Designing an antibody Fv against the HTH lysR-type domain-containing protein of Pararhodobacter oceanensis

Target sequence: MNDAQRDYDIARLRTFVAIVKTGDLQAAAEQLKTSHAQVSVRLRSLEDHWGVELFKRTPSGMILTAAGAALLPKARAILAESNPNPIRKRHDPGG

Starting Fv, with heavy chain (HC) and light chain (LC) each numbered sequentially: VH: QVQLQESGPGLVAPSQSLSITCTVSGFSLTLYGVNWVRQPPGKGLEWLGMISHSGSTYYNSALKSRLSISKDNSKSQVFLKMNSLHTDDTARYYCARLFTGVFDYWGQGTTVTVSS VL: DIVLTQSPASLSASVGETVTITCRASGNLEIYLAWYQQKQGKSPQLLVYYAKLLGDGVPSRFSGSGSGTQYSLKINSLQPDDFGSYYCQHFYDDQRTFGGGTKLEIK

Folding the sequences together gives this model.
Amino acid sequence: MNDAQRDYDIARLRTFVAIVKTGDLQAAAEQLKTSHAQVSVRLRSLEDHWGVELFKRTPSGMILTAAGAALLPKARAILAESNPNPIRKRHDPGG
Amino acid sequence: QVQLQESGPGLVAPSQSLSITCTVSGFSLTLYGVNWVRQPPGKGLEWLGMISHSGSTYYNSALKSRLSISKDNSKSQVFLKMNSLHTDDTARYYCARLFTGVFDYWGQGTTVTVSS
Amino acid sequence: DIVLTQSPASLSASVGETVTITCRASGNLEIYLAWYQQKQGKSPQLLVYYAKLLGDGVPSRFSGSGSGTQYSLKINSLQPDDFGSYYCQHFYDDQRTFGGGTKLEIK
């Protein structure tokens, strides 16, 4: 997996988590500072790759399907590993 | 850091109306909905209603005729109004943030006593 | 409207024991059930959502299970801090109904 493919995979997972948090594609786009269209494309790409729907529409917003609920902890773990500012360990700063 | 804080009247007479304000910080009401929950002394939790990020409202079907929820996004405030109070409406009133259908952050609650 | 029935209504147990609390729904919730803990004098806190996902910071000795109309919360190796009340709640439709609660007391 090259860096460009990894960056795309991370962007899709961040989009998935943003939709989980907000329950809405437009609100997720606002949180990610991108377009509704980009959020839609990333979500469809992720769903097409897995062959499943990840969200269920309800009157009060989008909530997870069983597949989406299974993906959420995995997505969070992957995104935590890719965090550019991990907790700094305290030790001799020899630099 | 996400915080919610309820502010209410403390004591209210029967037949009057209740107004409670939930002030939020650490998140935007344009991105997250808010729920209202109450708990009478020594009793369980009762969901009252919610307002979505877009301003759509949903109410406990048993209480709907007496409830109104609104918000001011620019002030980061959500408002609960309950009409025609009875002594049975005595409770601690909470607001809580909506997160994927559930309530992840709660205020400390405010006690409202309905008494003559 | 969907009604949630928790059992038992109250339960006494010792530190180190394992307990299970149940929630029965009058209609199919699929996976859309949550559990909350409320310690004496405190606000409720999310424990479990989507029947079995743990909330942030929740110890792994808590576990949720079930689907459809039957759900359980299991607490392994009870700690002193676990005593309090537990509530199930559904989010299947536009209602957010709570169960009646289970009070967990020290024996």

All structures and binding effects here are computed, not measured.

1. LC Tyr32, in CDR-L1, rests against target Lys56 and Ile63 and hydrogen-bonds to the backbone of Leu64. Is changing LC Tyr32 to Arg likely to hurt the interaction? Prediction: yes, severely. The variant has no dependable binding position, so its contacts cannot be read. A flexible, positive side chain beside Lys56 is probably a poor substitute for a ring fitted against the target's strands. The starting design remains the baseline.

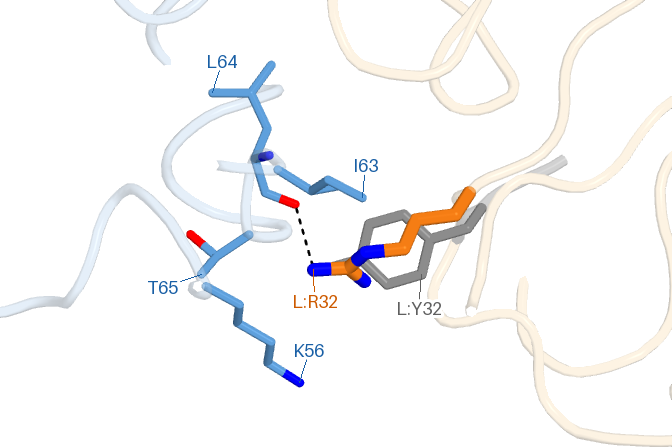
LC Tyr32 to Arg beside target Lys56, Ile63 and Leu64, with the old side chain gray, the new one orange and target residues blue. Each close-up shows one of several predicted models, with close polar atoms joined by dashes; the description keeps to bonds found in a majority of the models.

2. HC Phe99, in CDR-H3, lies against Val20 and Lys21 on a target helix. Does HC Phe99 to Tyr give a better, worse or equivalent binder? Prediction: a better binder. Tyrosine keeps the ring and the same partners. Its hydroxyl may suit the polar surroundings of Lys21, but no new hydrogen bond appears to explain the gain. The change joins the baseline.

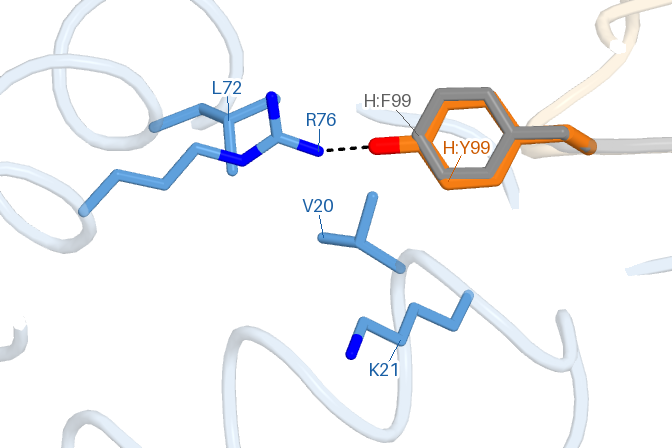
HC Phe99 to Tyr, with target Val20, Lys21, Leu72 and Arg76.

3. HC Leu98, also in CDR-H3, only grazes target Lys21 and Ser60. Does binding get better or worse with HC Leu98 to Gly? Prediction: worse, most likely. Glycine retains just a faint touch on Lys21. Since little direct contact is lost, the leucine may matter mainly as support for its loop, which glycine would make more flexible. Leu98 stays.

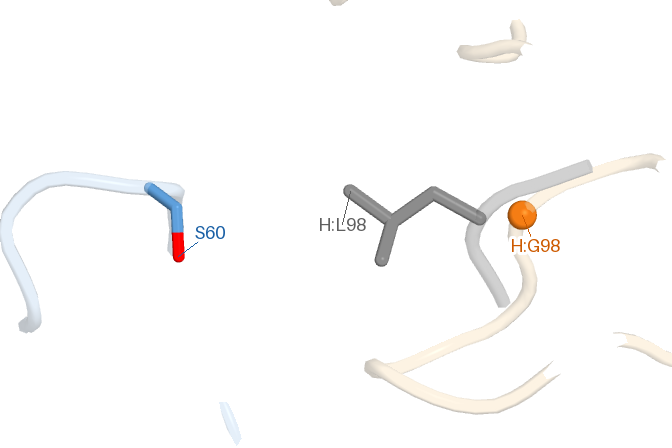
HC Leu98 to Gly, with target Ser60.

4. HC Thr100, in CDR-H3, sits against target Val20. Does HC Thr100 to Ser improve binding? Prediction: no, it is roughly neutral. Serine still meets Val20, suggesting that threonine's methyl group is dispensable. Elsewhere, HC Tyr32 gains a hydrogen bond to target Gln31 while LC Tyr49 loses contact with target Leu72. The baseline keeps threonine.

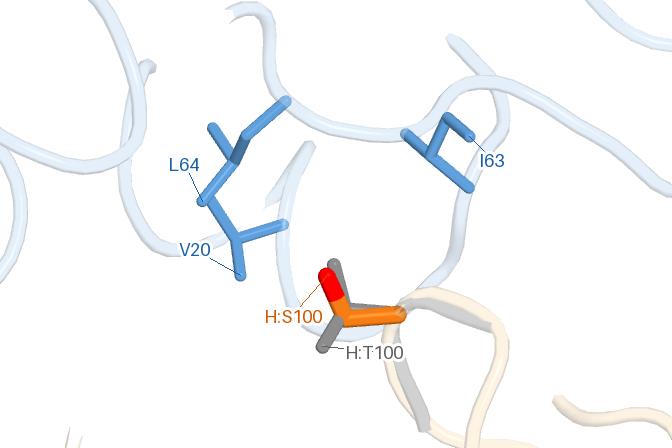
HC Thr100 to Ser, with target Val20, Ile63 and Leu64.

5. HC Arg97, at the base of CDR-H3, has no lasting contact with the target. What is the expected outcome of HC Arg97 to His? Prediction: likely improved over the baseline. Histidine makes no steady contact either, but HC Tyr32 now leans on target Thr22 and hydrogen-bonds to Gln31. A shorter, mostly uncharged side chain may let CDR-H1 settle more favorably, although that hydrogen bond also appeared in trial 4 without a net gain. His97 is carried forward.

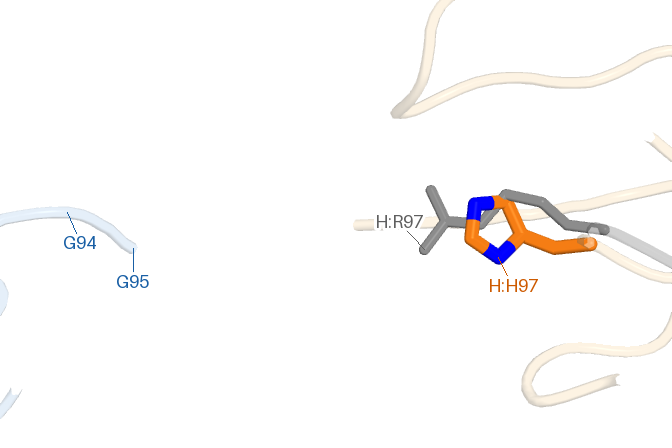
HC Arg97 to His, with target Gly94 and Gly95.

6. HC Leu31, in CDR-H1, covers Ala27 and Gln31 on a target helix. Is HC Leu31 to Ser likely to weaken the interaction? Prediction: yes, it likely does. Serine only skims target Thr22, Ala27, Glu30 and Gln31. It seems too short and polar to replace leucine's greasy contact with the helix face. The baseline keeps Leu31.

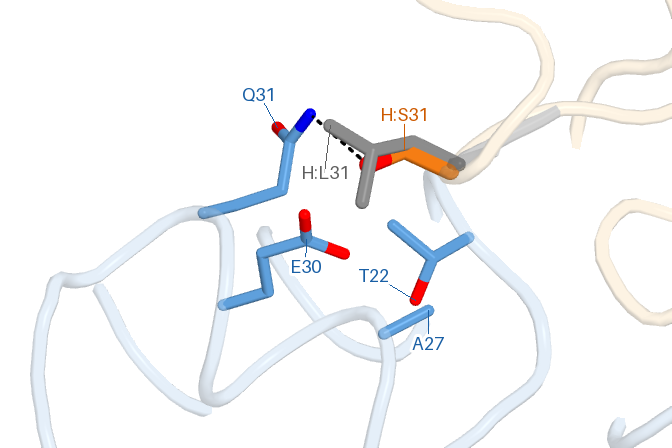
HC Leu31 to Ser, with target Thr22, Ala27, Glu30 and Gln31.

7. LC Tyr32 still contacts target Lys56 and Ile63 and bonds to the Leu64 backbone. Is the design with LC Tyr32 to Gln better, worse or equivalent? Prediction: a much worse binder. No reliable arrangement of the complex emerges. Glutamine is neutral and can form hydrogen bonds, so arginine's charge is unlikely to be the whole explanation for trial 1. Both variants lack tyrosine's flat ring and particular shape. The change is dropped.

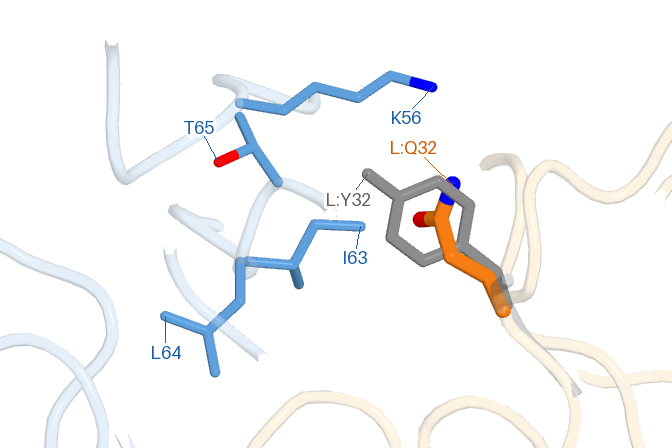
LC Tyr32 to Gln, laid onto the earlier design's pose, with target Lys56, Ile63 and Leu64.

8. HC Tyr99 presses on target Val20 and Lys21. Which way does binding move with HC Tyr99 to Phe? Prediction: it most likely gets worse. Phenylalanine touches the same residues, so the contacts again leave the difference unexplained. Still, this reversal agrees with trial 2 and points to a benefit from the hydroxyl, now with HC His97 present. Tyr99 stays.

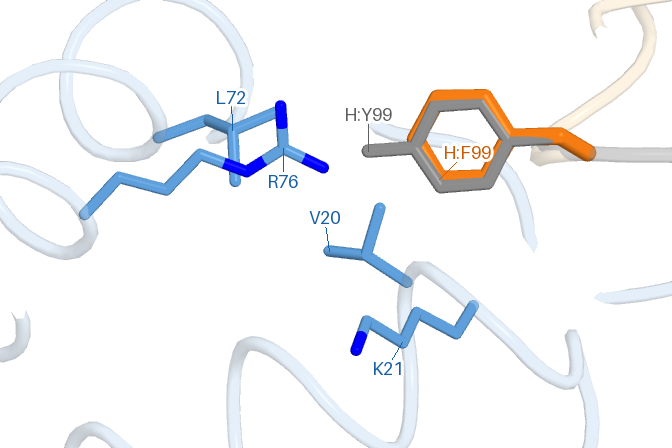
HC Tyr99 to Phe, with target Val20, Lys21, Leu72 and Arg76.

9. LC Tyr50, in CDR-L2, lies on target Leu64 and Ala69 and hydrogen-bonds to the Leu64 backbone. LC Arg96, in CDR-L3, hydrogen-bonds to target Ser60. Does LC Tyr50 to Ala together with LC Arg96 to Gln improve binding? Prediction: no, it makes binding far worse. The Fv finds no well-defined placement. Alanine has neither ring nor hydroxyl, and glutamine has less reach than arginine, so either could be responsible. Neither is kept.

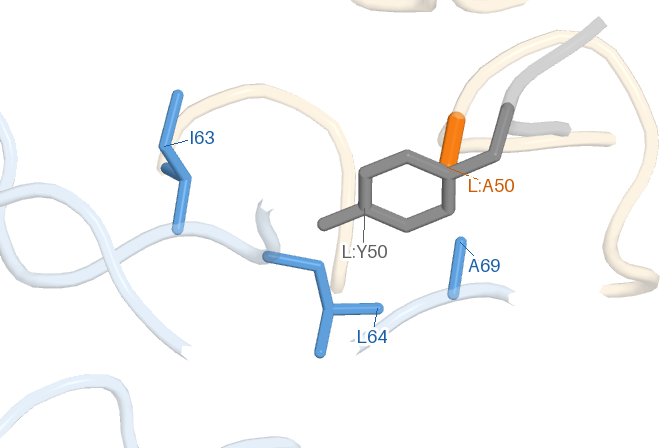
LC Tyr50 to Ala, with target Ile63, Leu64 and Ala69.

10. LC Tyr32 offers its ring to target Lys56 and Ile63 and a hydrogen bond to the Leu64 backbone. How should LC Tyr32 to Trp compare with the baseline? Prediction: likely greatly impaired. Yet tryptophan keeps these interactions, LC Ile31 gains contact with target Thr65, and LC Tyr92 gains a backbone hydrogen bond with target Lys56. The contacts do not account for the loss. With arginine and glutamine also disfavored, the site appears to need tyrosine's size and geometry, beyond simply an aromatic ring. The baseline stands.

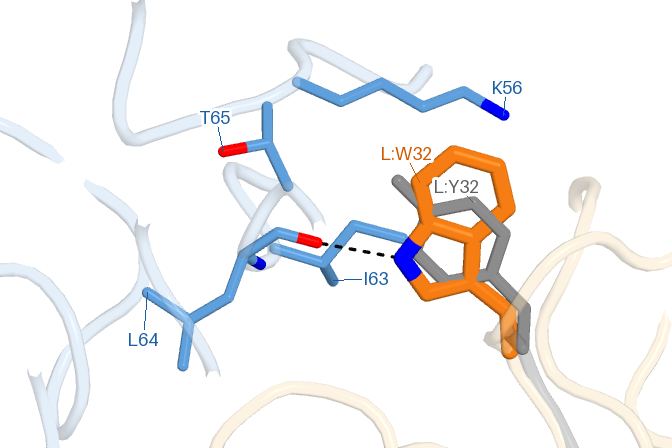
LC Tyr32 to Trp, with target Lys56, Ile63, Leu64 and Thr65.

11. HC Thr100 still touches target Val20, and the baseline has acquired HC His97 since trial 4. Is HC Thr100 to Ser likely to hurt the interaction in this setting? Prediction: no, it probably stays about the same. Serine now only brushes target Val20, Ile63 and Leu64. The looser contact carries no evident cost, suggesting that either small hydroxyl-bearing residue will serve. Threonine remains.

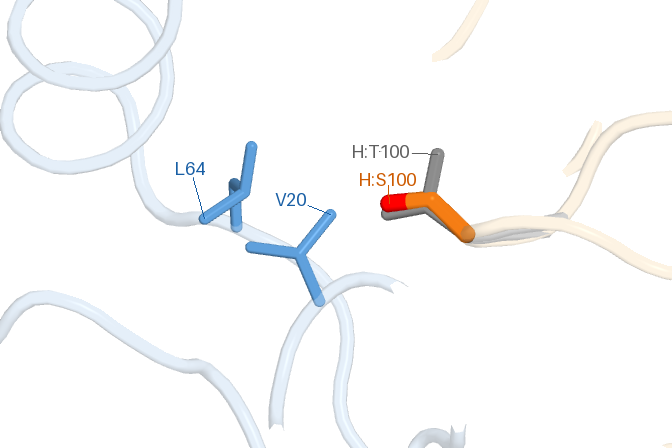
HC Thr100 to Ser, with target Val20 and Leu64.

12. HC His53, in CDR-H2, sits against target Asp24 and Ala27, while LC Glu30, in CDR-L1, is in marginal contact with target Lys56. Does HC His53 to Phe combined with LC Glu30 to Asp give a better, worse or equivalent binder? Prediction: a far worse binder. Phenylalanine keeps Asp24 but loses Ala27, and the shorter aspartate has no steady partner. A nonpolar ring may suit the carboxylate of Asp24 less well than histidine, which can hydrogen-bond to it, but the two changes cannot be judged separately. Both are discarded.

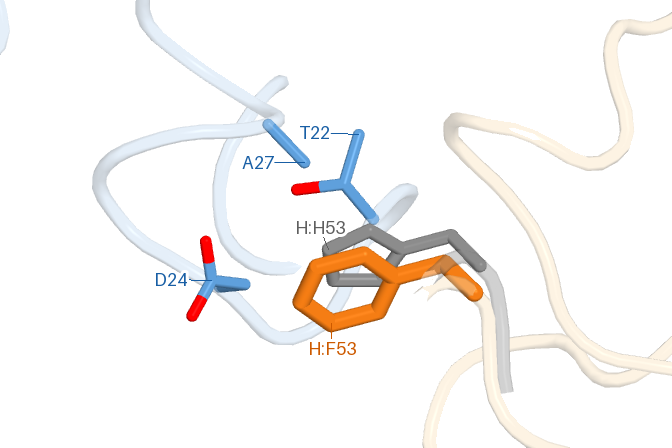
HC His53 to Phe, with target Thr22, Asp24 and Ala27.

13. HC Gly101, in CDR-H3, makes only a glancing contact with target Ile63. Does binding get better or worse with HC Gly101 to Arg? Prediction: much worse, most likely. Arginine finds no lasting partner and the Fv shifts on the target. HC Tyr99 comes away from target Val20, and LC Ile31 from target Ala66. The loop may lack room for a long side chain, or may need a backbone bend that glycine allows. Gly101 stays.

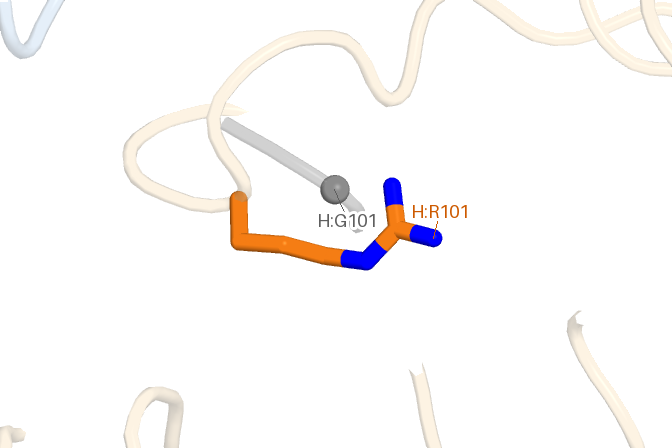
HC Gly101 to Arg, with the old binder laid onto the new pose and no target residue close enough to be drawn.

14. HC Tyr99 covers target Val20 and Lys21, and LC Arg96 hydrogen-bonds to target Ser60. Does HC Tyr99 to Val plus LC Arg96 to Asn improve binding? Prediction: no, it makes binding much worse. The Fv moves, valine meets target Thr22 instead, and asparagine hardly reaches Ser60. HC Tyr32 loses target Lys21 and Gln31, and HC His53 loses target Asp24. New contacts from HC Leu31, Tyr32 and Thr100 to target Gln26, Ala27 and Ile63, respectively, do not compensate. Both replacements may be too short, though their shares of the loss are unknown. The baseline is unchanged.

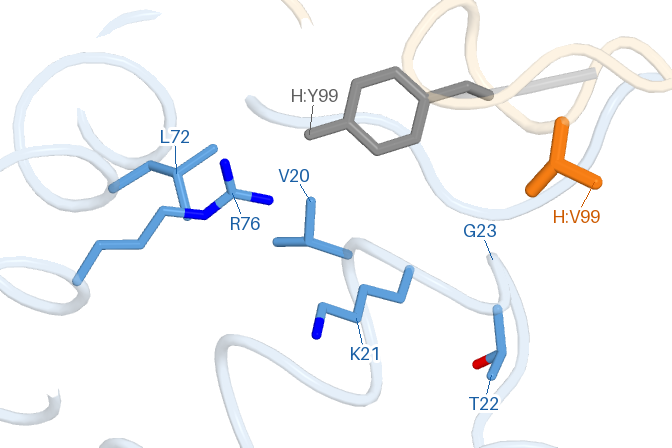
HC Tyr99 to Val, with target Val20, Lys21 and Thr22.

15. The ring of HC Tyr99 lies across target Val20 and Lys21. What outcome is expected from HC Tyr99 to Asp? Prediction: likely strongly impaired relative to the baseline. The Fv is displaced, and aspartate makes only slight contact with either residue, with no salt bridge to the lysine. This patch seems to favor a broad ring over the valine and the lysine's hydrocarbon stem more than it favors an opposite charge. Tyr99 is retained.

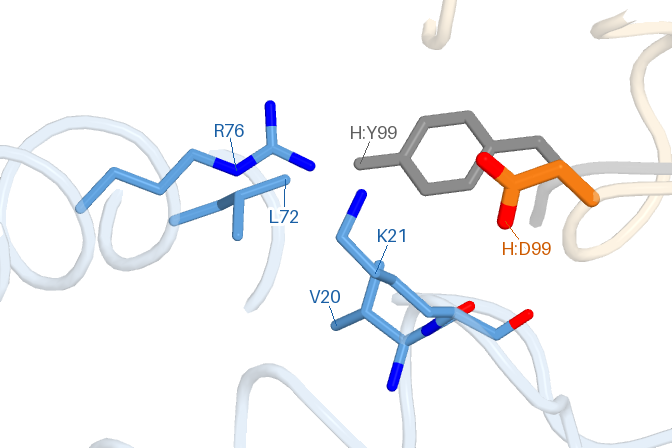
HC Tyr99 to Asp, with target Val20, Lys21, Leu72 and Arg76.

16. HC Gly33, in CDR-H1, has no regular target contact. HC Tyr58, in CDR-H2, rests on Pro59 and Ser60 in a target loop and hydrogen-bonds to the Pro59 backbone. Is HC Gly33 to Met together with HC Tyr58 to Phe likely to hurt the interaction? Prediction: no, it should help. Methionine lightly touches target Thr22 and Ser60, while phenylalanine keeps the ring contacts and gives up the hydrogen bond. Methionine may fill spare space, and the ring may be what counts at position 58, but neither change can be credited alone. Both enter the baseline.

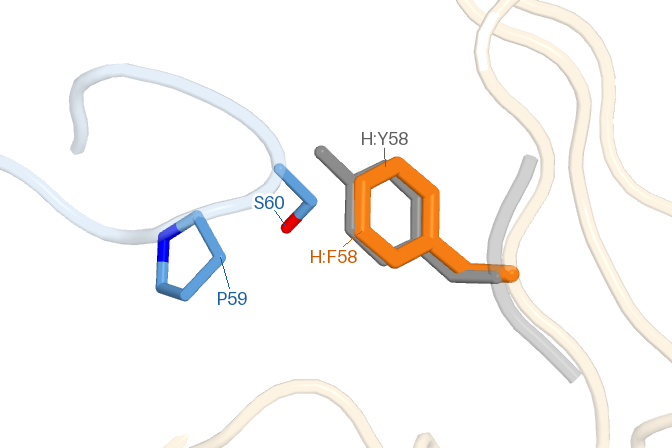
HC Tyr58 to Phe, with target Pro59 and Ser60.

17. LC Tyr49, a framework residue, leans on Leu72 in a target helix. Does LC Tyr49 to Arg make a better, worse or equivalent binder? Prediction: a much worse binder. The new positive charge sits close to target Arg76. HC Met50 also loses contact with target Ser60, and LC Leu53 with target Pro73. Trading hydrophobic contact for charge repulsion is the likely cause. The baseline keeps Tyr49.

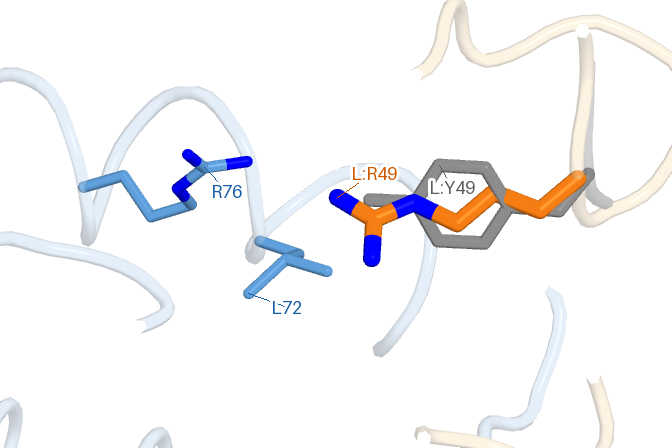
LC Tyr49 to Arg, with target Leu72 and Arg76.

18. LC Leu53, in CDR-L2, nestles against target Ala69 and Pro73 on that same helix. Is binding better or worse with LC Leu53 to Arg? Prediction: worse, most likely. Arginine hydrogen-bonds to the Ala69 backbone but loses leucine's close fit. HC Asp104 gains contact with target His91 and LC Phe91 with target Ile63, while HC Leu31 loses target Glu30 and LC Tyr49 loses target Leu72. The new bond apparently cannot make up for uncovering a nonpolar patch. Leu53 stays.

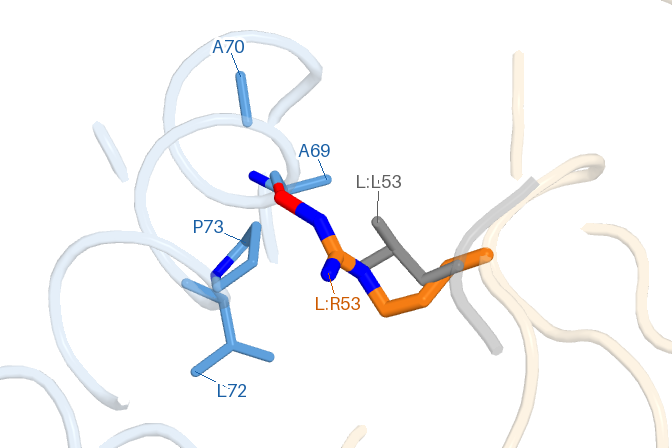
LC Leu53 to Arg, with target Ala69, Ala70, Leu72 and Pro73.

The best design overall is the baseline from trial 16, predicted to bind far better than the start. It carries HC Gly33 to Met, Tyr58 to Phe, Arg97 to His and Phe99 to Tyr, with the LC unchanged.

Final sequence: VH: QVQLQESGPGLVAPSQSLSITCTVSGFSLTLYMVNWVRQPPGKGLEWLGMISHSGSTFYNSALKSRLSISKDNSKSQVFLKMNSLHTDDTARYYCAHLYTGVFDYWGQGTTVTVSS VL: DIVLTQSPASLSASVGETVTITCRASGNLEIYLAWYQQKQGKSPQLLVYYAKLLGDGVPSRFSGSGSGTQYSLKINSLQPDDFGSYYCQHFYDDQRTFGGGTKLEIK

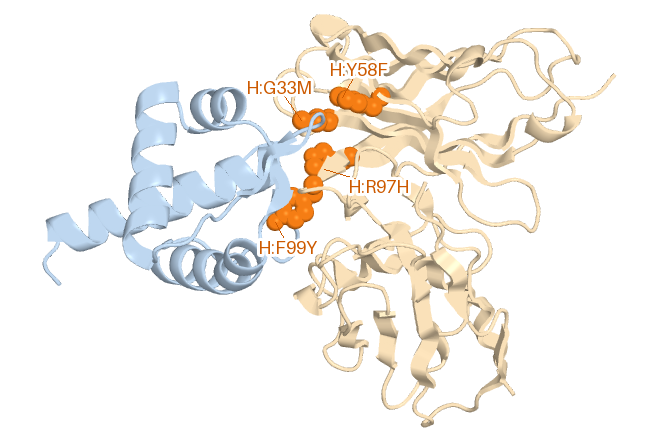
The whole final complex, with the target pale blue, the binder pale orange and the side chains that differ from the start as orange spheres.

The predictions favor a binder that lays well-fitted rings and leucines across this target. Against the strand residues Lys56, Ile63 and Leu64, they favor tyrosine at LC 32, with LC Tyr50 also bonding to the Leu64 backbone. The target helix bearing Ala69, Leu72 and Pro73 suits the hydrophobic surfaces of LC Tyr49 and Leu53, while its Arg76 pairs with LC Asp56. Target Val20 and Lys21 call for a ring at HC 99, preferably tyrosine, and the helix around target Ala27 prefers leucine to serine at HC 31.

The favored design also keeps HC His53 at target Asp24 and LC Arg96 at target Ser60, though these were changed only in pairs, and it includes HC Met33 and Phe58, which were likewise tested together. HC Tyr105 adds untested contacts with target Arg90 and His91. Within CDR-H3, the predictions favor His97, Leu98 and Gly101 despite their scant contact, and accept threonine or serine at 100. They argue against positive charge near target Arg76, arginine in place of HC Gly101, small residues in place of the contacting rings, and enlarging LC Tyr32 to tryptophan.